The starting design was a helical minibinder of 64 residues, which lay against a SUKH-4 immunity protein from Micromonosporaceae mainly through its third and fourth helices. All structures and binding effects described here were computed, not measured in a laboratory.

Target sequence: MRELVPLGERAAGPHGPDTLTNGAPVSGNQAALPEQFVAFMADPVLRDSVPTCTSCYWASDIPWAPSPVHQGAQLVRFLNDQQGCLFWYLHLLPDGRHEVLCGAEAYDLGVVPQEEAHEDLVRVADDFDQFIARFWIENLAWYEVVGQKRSDEDLSEPVWEYVRHYASAEPSAAG

Starting design: MSEEDFEELLEMDYEEAKEYILSLDEEDRIDLIKDMFVLMGLIAKDGDPKYVKVYKLIEKIFMQ

Binder helix 3 ran along a largely hydrophobic, helical surface of the target around W142, V163 and Y166, and ended at the target loop carrying Q83. Helix 4 reached target L86, D120, V122 and R134. Each mutant was made from, and compared with, the best design so far, called the working design.

The first mutant, G47T, replaced a binder loop glycine that only grazed target Q83 and C85. The predicted verdict was strongly destabilizing for binding. The threonine rested against both residues, while binder M40 lost touch with target T54. The loop may have needed glycine's flexibility or small size more than extra contact.

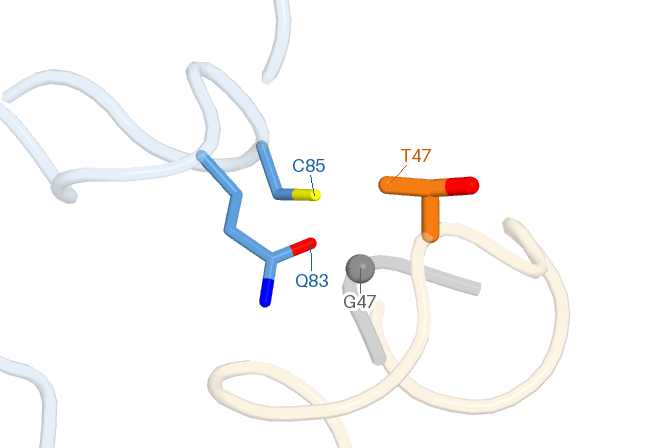
G47T beside target Q83 and C85, with the old side chain in gray, the new one in orange and target residues in blue. Dashes in these pictures mark polar contacts in a single prediction; the text follows the consensus of the predictions, so the two can differ.

F37Y+A44L changed two positions in helix 3. F37 nestled among target E138, A141, W142, V145, Y162 and V163, while A44 touched target T54 and made backbone hydrogen bonds to Q82 and Q83. Relative to the working design, the pair was predicted to bind far worse. No reliable pose emerged. Burying a hydroxyl or crowding the helix end with leucine could each have been costly.

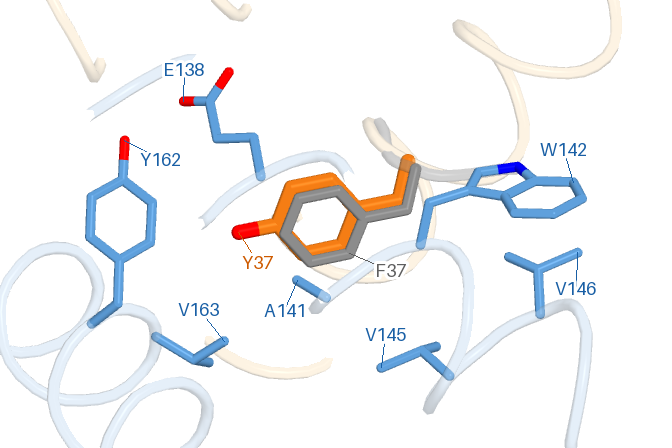
F37Y among target E138, A141, W142, Y162 and V163.

K34H altered a helix 3 lysine that leaned on target V145 and formed a salt bridge with target D152. It seemed to diminish predicted affinity sharply. The binder could not be placed with confidence, but histidine, shorter and mostly uncharged, would probably have failed to keep that salt bridge.

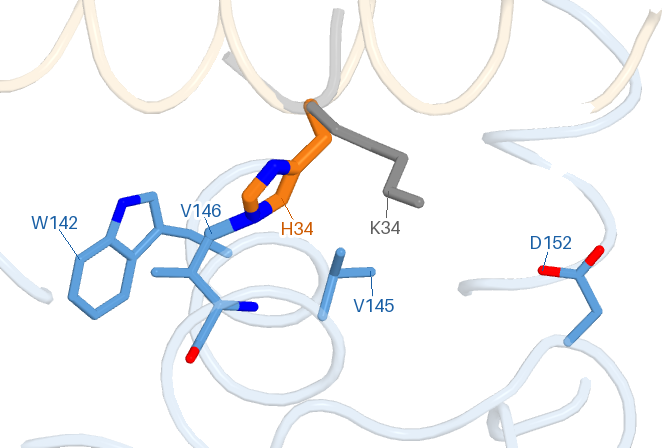
K34H near target W142, V145, V146 and D152.

G47E+V52S changed the loop glycine next to target Q83 and C85, along with a helix 4 valine that lay on target C85 and L86. This mutant was expected to be a much poorer binder than the working design. Its position on the target was uncertain. Either restricting the loop or putting polar serine on a hydrophobic patch might have been responsible.

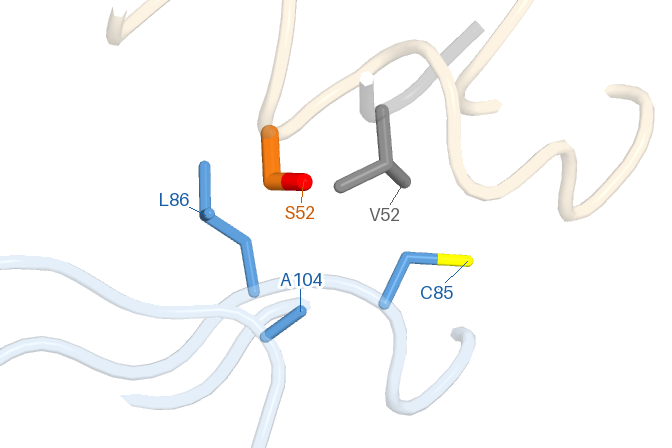
V52S near target C85, L86 and A104.

F37I+G47L put aliphatic side chains in place of the ring beside target W142 and the glycine beside target Q83 and C85. Computed binding came out far weaker than for the working design. There was no trustworthy pose to inspect, though the result suggested that hydrophobicity alone did not satisfy at least one of these sites.

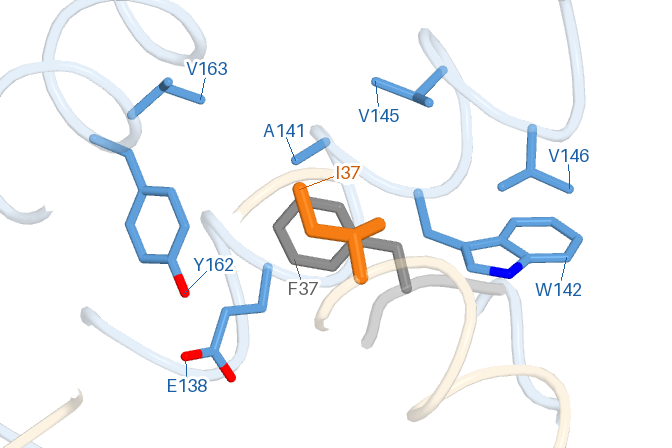
F37I among target E138, A141, W142, Y162 and V163.

K45Q changed a lysine at the end of helix 3 whose link to target Q83 was a backbone hydrogen bond. With this mutation, the complex was predicted to be about as stable as before, and the starting design stayed in place. Glutamine kept the same bond, which presumably depended little on the side chain.

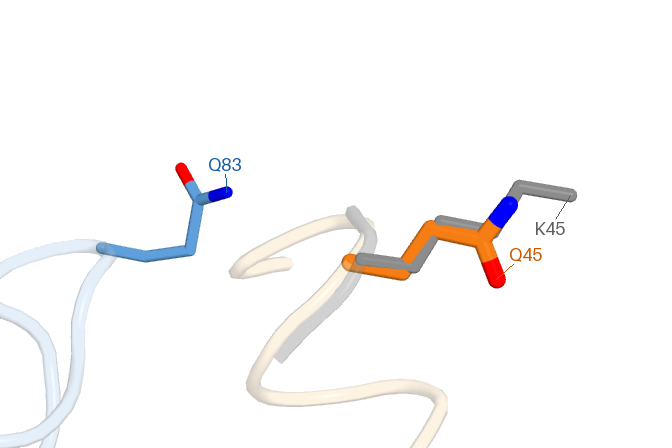
K45Q beside target Q83.

F62L trimmed a helix 4 phenylalanine that pressed against target Y166. The change was computed to be strongly stabilizing for binding, and this mutant became the working design. Leucine only brushed Y166, while binder E59 gained contact with target V122. The smaller side chain may have let helix 4 settle better, although the contacts hardly explained so large a gain.

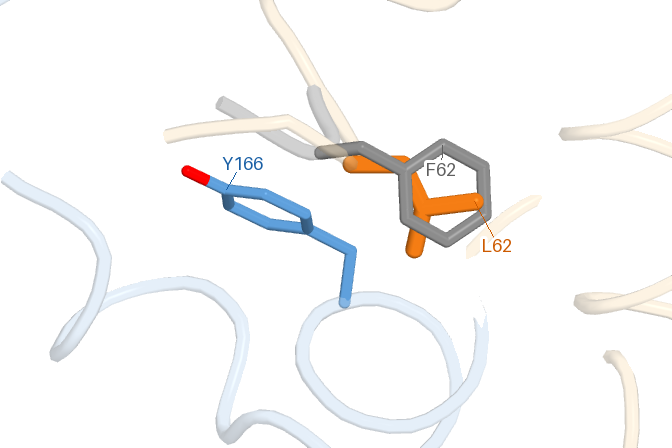
F62L beside target Y166.

I43H+K56N replaced a helix 3 isoleucine resting on target L86 and a helix 4 lysine that touched target V122 and held target D120 by a salt bridge and a hydrogen bond. Compared with the working design, predicted binding was far worse. Histidine hydrogen-bonded to target D81 and met Q83 and C85, but asparagine merely skimmed target L86, which binder Y55 no longer contacted. New hydrogen bonds, here and elsewhere, apparently could not make up for the lost charge pair and hydrophobic packing.

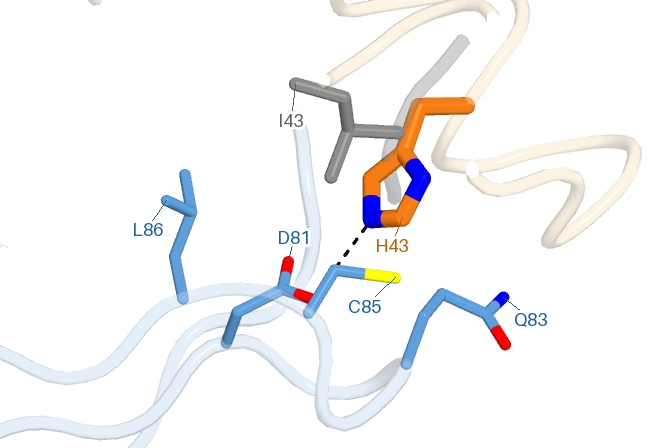
I43H near target D81, Q83, C85 and L86.

M63E put an acid near the binder's C-terminus, where methionine lay across target R134, Y162 and Y166. The mutation appeared to reduce modelled affinity greatly, and it left no dependable pose. Despite the nearby arginine, a carboxylate probably paid too much to shed its water against the tyrosine rings.

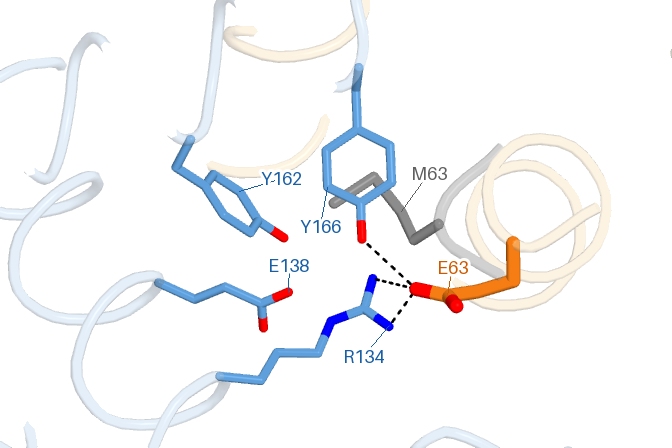
M63E near target R134, E138, Y162 and Y166.

G47N returned to the loop glycine at the edge of target Q83 and C85. The prediction was a poorer binder than the working design. Asparagine made fuller contact with both residues, but binder K45 lost its backbone hydrogen bond to Q83. As with threonine, adding a side chain here seemed to disturb contacts nearby.

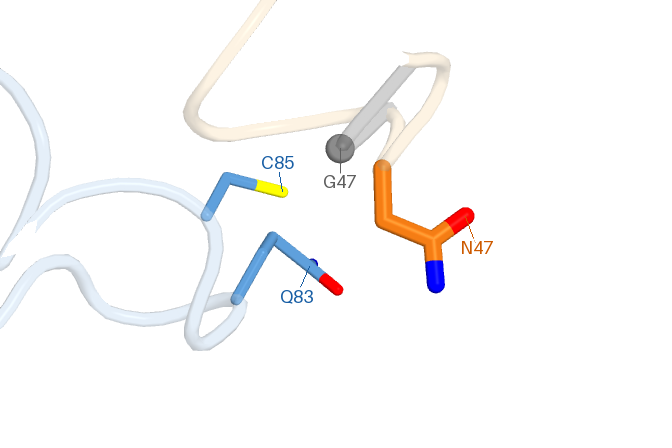
G47N beside target Q83 and C85.

A44G+M63F shrank the alanine that touched target T54 and bonded to Q83, and enlarged the methionine on target R134, Y162 and Y166. Computed binding came out about equal to that of the working design, so neither mutation was kept. Glycine retained the backbone bond but left T54, phenylalanine kept methionine's partners, and binder K60 gained a hydrogen bond to the backbone of target E119. Position 63 seemed to accept another hydrophobic residue, though opposing effects could have cancelled.

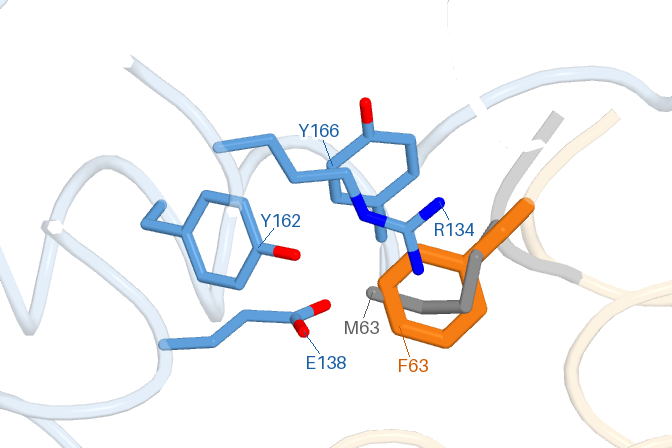
M63F near target R134, E138, Y162 and Y166.

R29K+A44G paired the same change beside target T54 and Q83 with one early in helix 3, where arginine touched target A167 and hydrogen-bonded to the backbone of A169. Once the binder acquired both, the complex was predicted to be more stable, and they joined F62L in the working design. K29 kept only the A167 contact, and G44 only the Q83 bond. Binder M40 reached target N139 and binder M63 made a backbone hydrogen bond to target R134, while some packing on target Y162 and V122 was lost. A small shift in seating may have helped, but neither mutation could be credited alone.

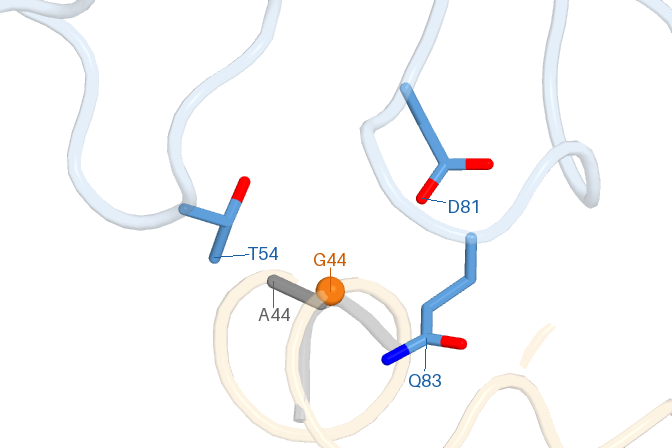
A44G near target T54, D81 and Q83.

F37H+K56R changed the ring lodged among target E138, A141, W142 and V163, and the lysine paired with target D120. The computed verdict was heavily destabilizing for binding. Histidine stayed in the site and hydrogen-bonded to target Y162 and the E138 backbone, while arginine kept the salt bridge and added a bond to the backbone of target C102. These contacts did not account for the loss. Burying a polar ring was one plausible cost, and accommodating the larger arginine another.

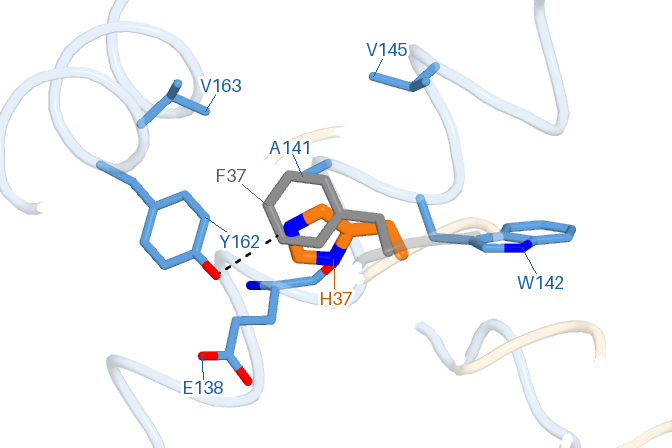
F37H among target E138, A141, W142, Y162 and V163.

E26M+G44Q altered both ends of helix 3. E26 formed a salt bridge with target R164 and touched A167 and S168, while G44 made the backbone bond to target Q83. Against the working design, the mutant was expected to bind far worse. Methionine kept those neighbors without the salt bridge, binder I30 lost target R164, and glutamine added contact with target T54 and Q82. The missing charge, the bulk at position 44, or both may have unseated the helix.

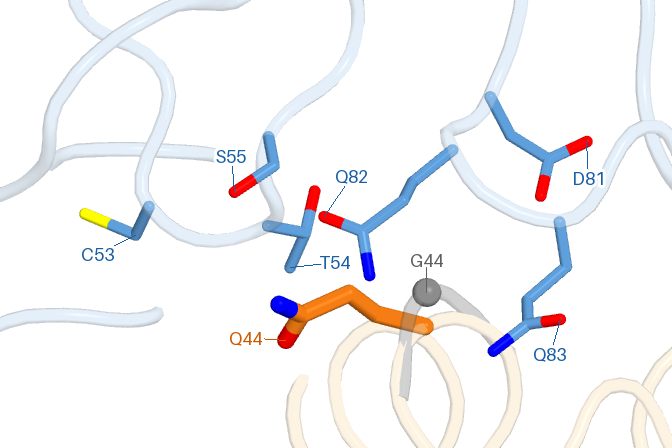
G44Q near target T54, D81, Q82 and Q83.

F6L+M36K changed a helix 1 residue with no lasting target contact and a helix 3 methionine that scarcely reached target E138. The pair seemed to enhance predicted affinity and was carried into the working design. L6 likewise made no consistent contact, whereas K36 formed a salt bridge with E138, despite lying near the positive target R134. That bridge was the likelier source of the gain, although M36K was never tested alone.

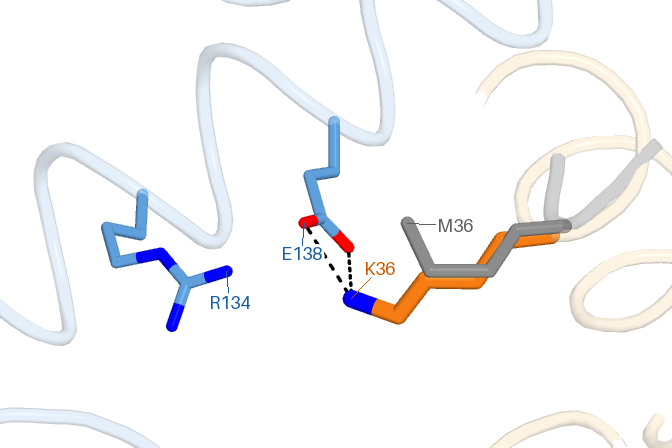
M36K beside target R134 and E138.

I33F+F37L moved the aromatic ring one turn along helix 3. I33 had rested on target V163, Y166 and A167, and F37 on target E138, A141, W142, Y162 and V163. The mutant was modelled as a poorer binder than the working design. F33 touched only target Y162 and V163, and L37 only target A141, W142 and V145. The original arrangement of shapes probably fitted this surface more closely.

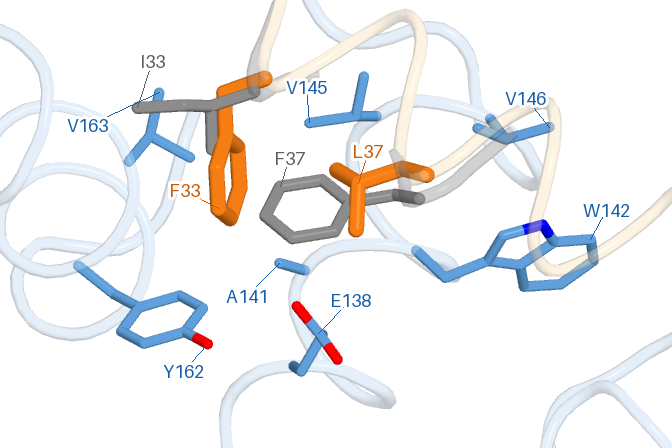
I33F+F37L among target A141, W142, V145, Y162 and V163.

I30P replaced a helix 3 isoleucine tucked against target W160, V163, R164 and A167. With proline, predicted binding came out weaker than for the working design. Only the A167 contact survived, and binder E26 lost its salt bridge to target R164 along with its packing. Proline offers less hydrophobic surface and lacks a backbone NH, so it may have both left a gap and distorted the start of the helix.

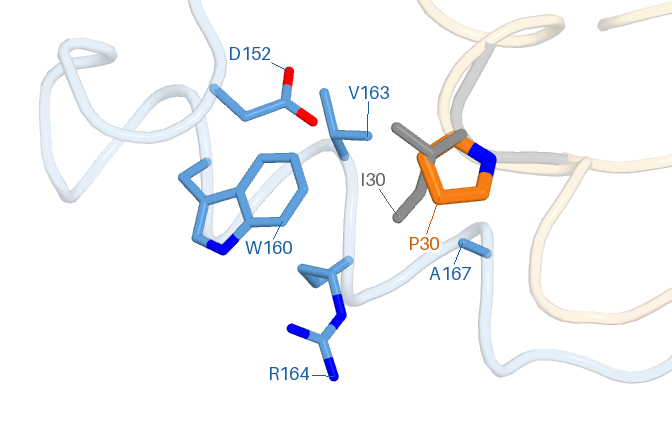
I30P near target W160, V163, R164 and A167.

The best design overall carried F6L+R29K+M36K+A44G+F62L. It was predicted to bind far better than the starting design, with a confidently modelled interface.

Final design: MSEEDLEELLEMDYEEAKEYILSLDEEDKIDLIKDKFVLMGLIGKDGDPKYVKVYKLIEKILMQ

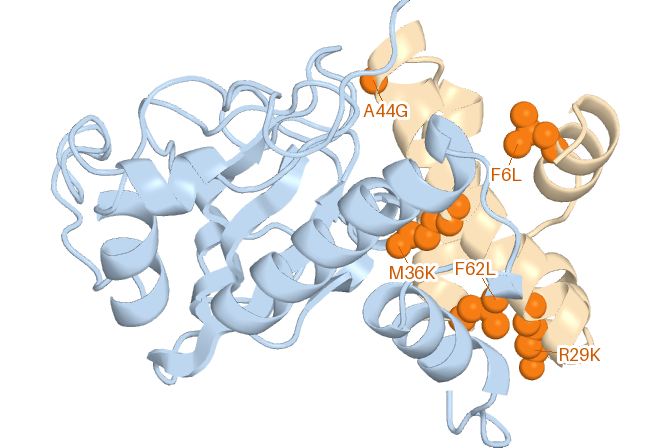
The whole final complex, with the target in pale blue, the binder in pale orange and side chains that differ from the start as orange spheres.

Taken together, the predictions favored a binder with a hydrophobic ridge of I30, I33 and F37 against the target surface around W142, W160 and V163. Every mutant that replaced F37 fared worse, though each carried a second mutation. Around that ridge they favored complementary charges: binder E26 with target R164, K34 with target D152, K36 with target E138 and K56 with target D120. Near target Y166, leucine was preferred to phenylalanine at binder position 62, and position 63 suited a hydrophobic residue such as methionine.

At the target's Q83 loop, the predictions favored backbone hydrogen bonds from binder positions 44 and 45, with a small residue at 44, either lysine or glutamine at 45, and glycine at 47. They argued against proline at 30, histidine at 34, an acid at 63 and, less certainly, bulk at 44 or any trade of an established salt bridge for extra contact.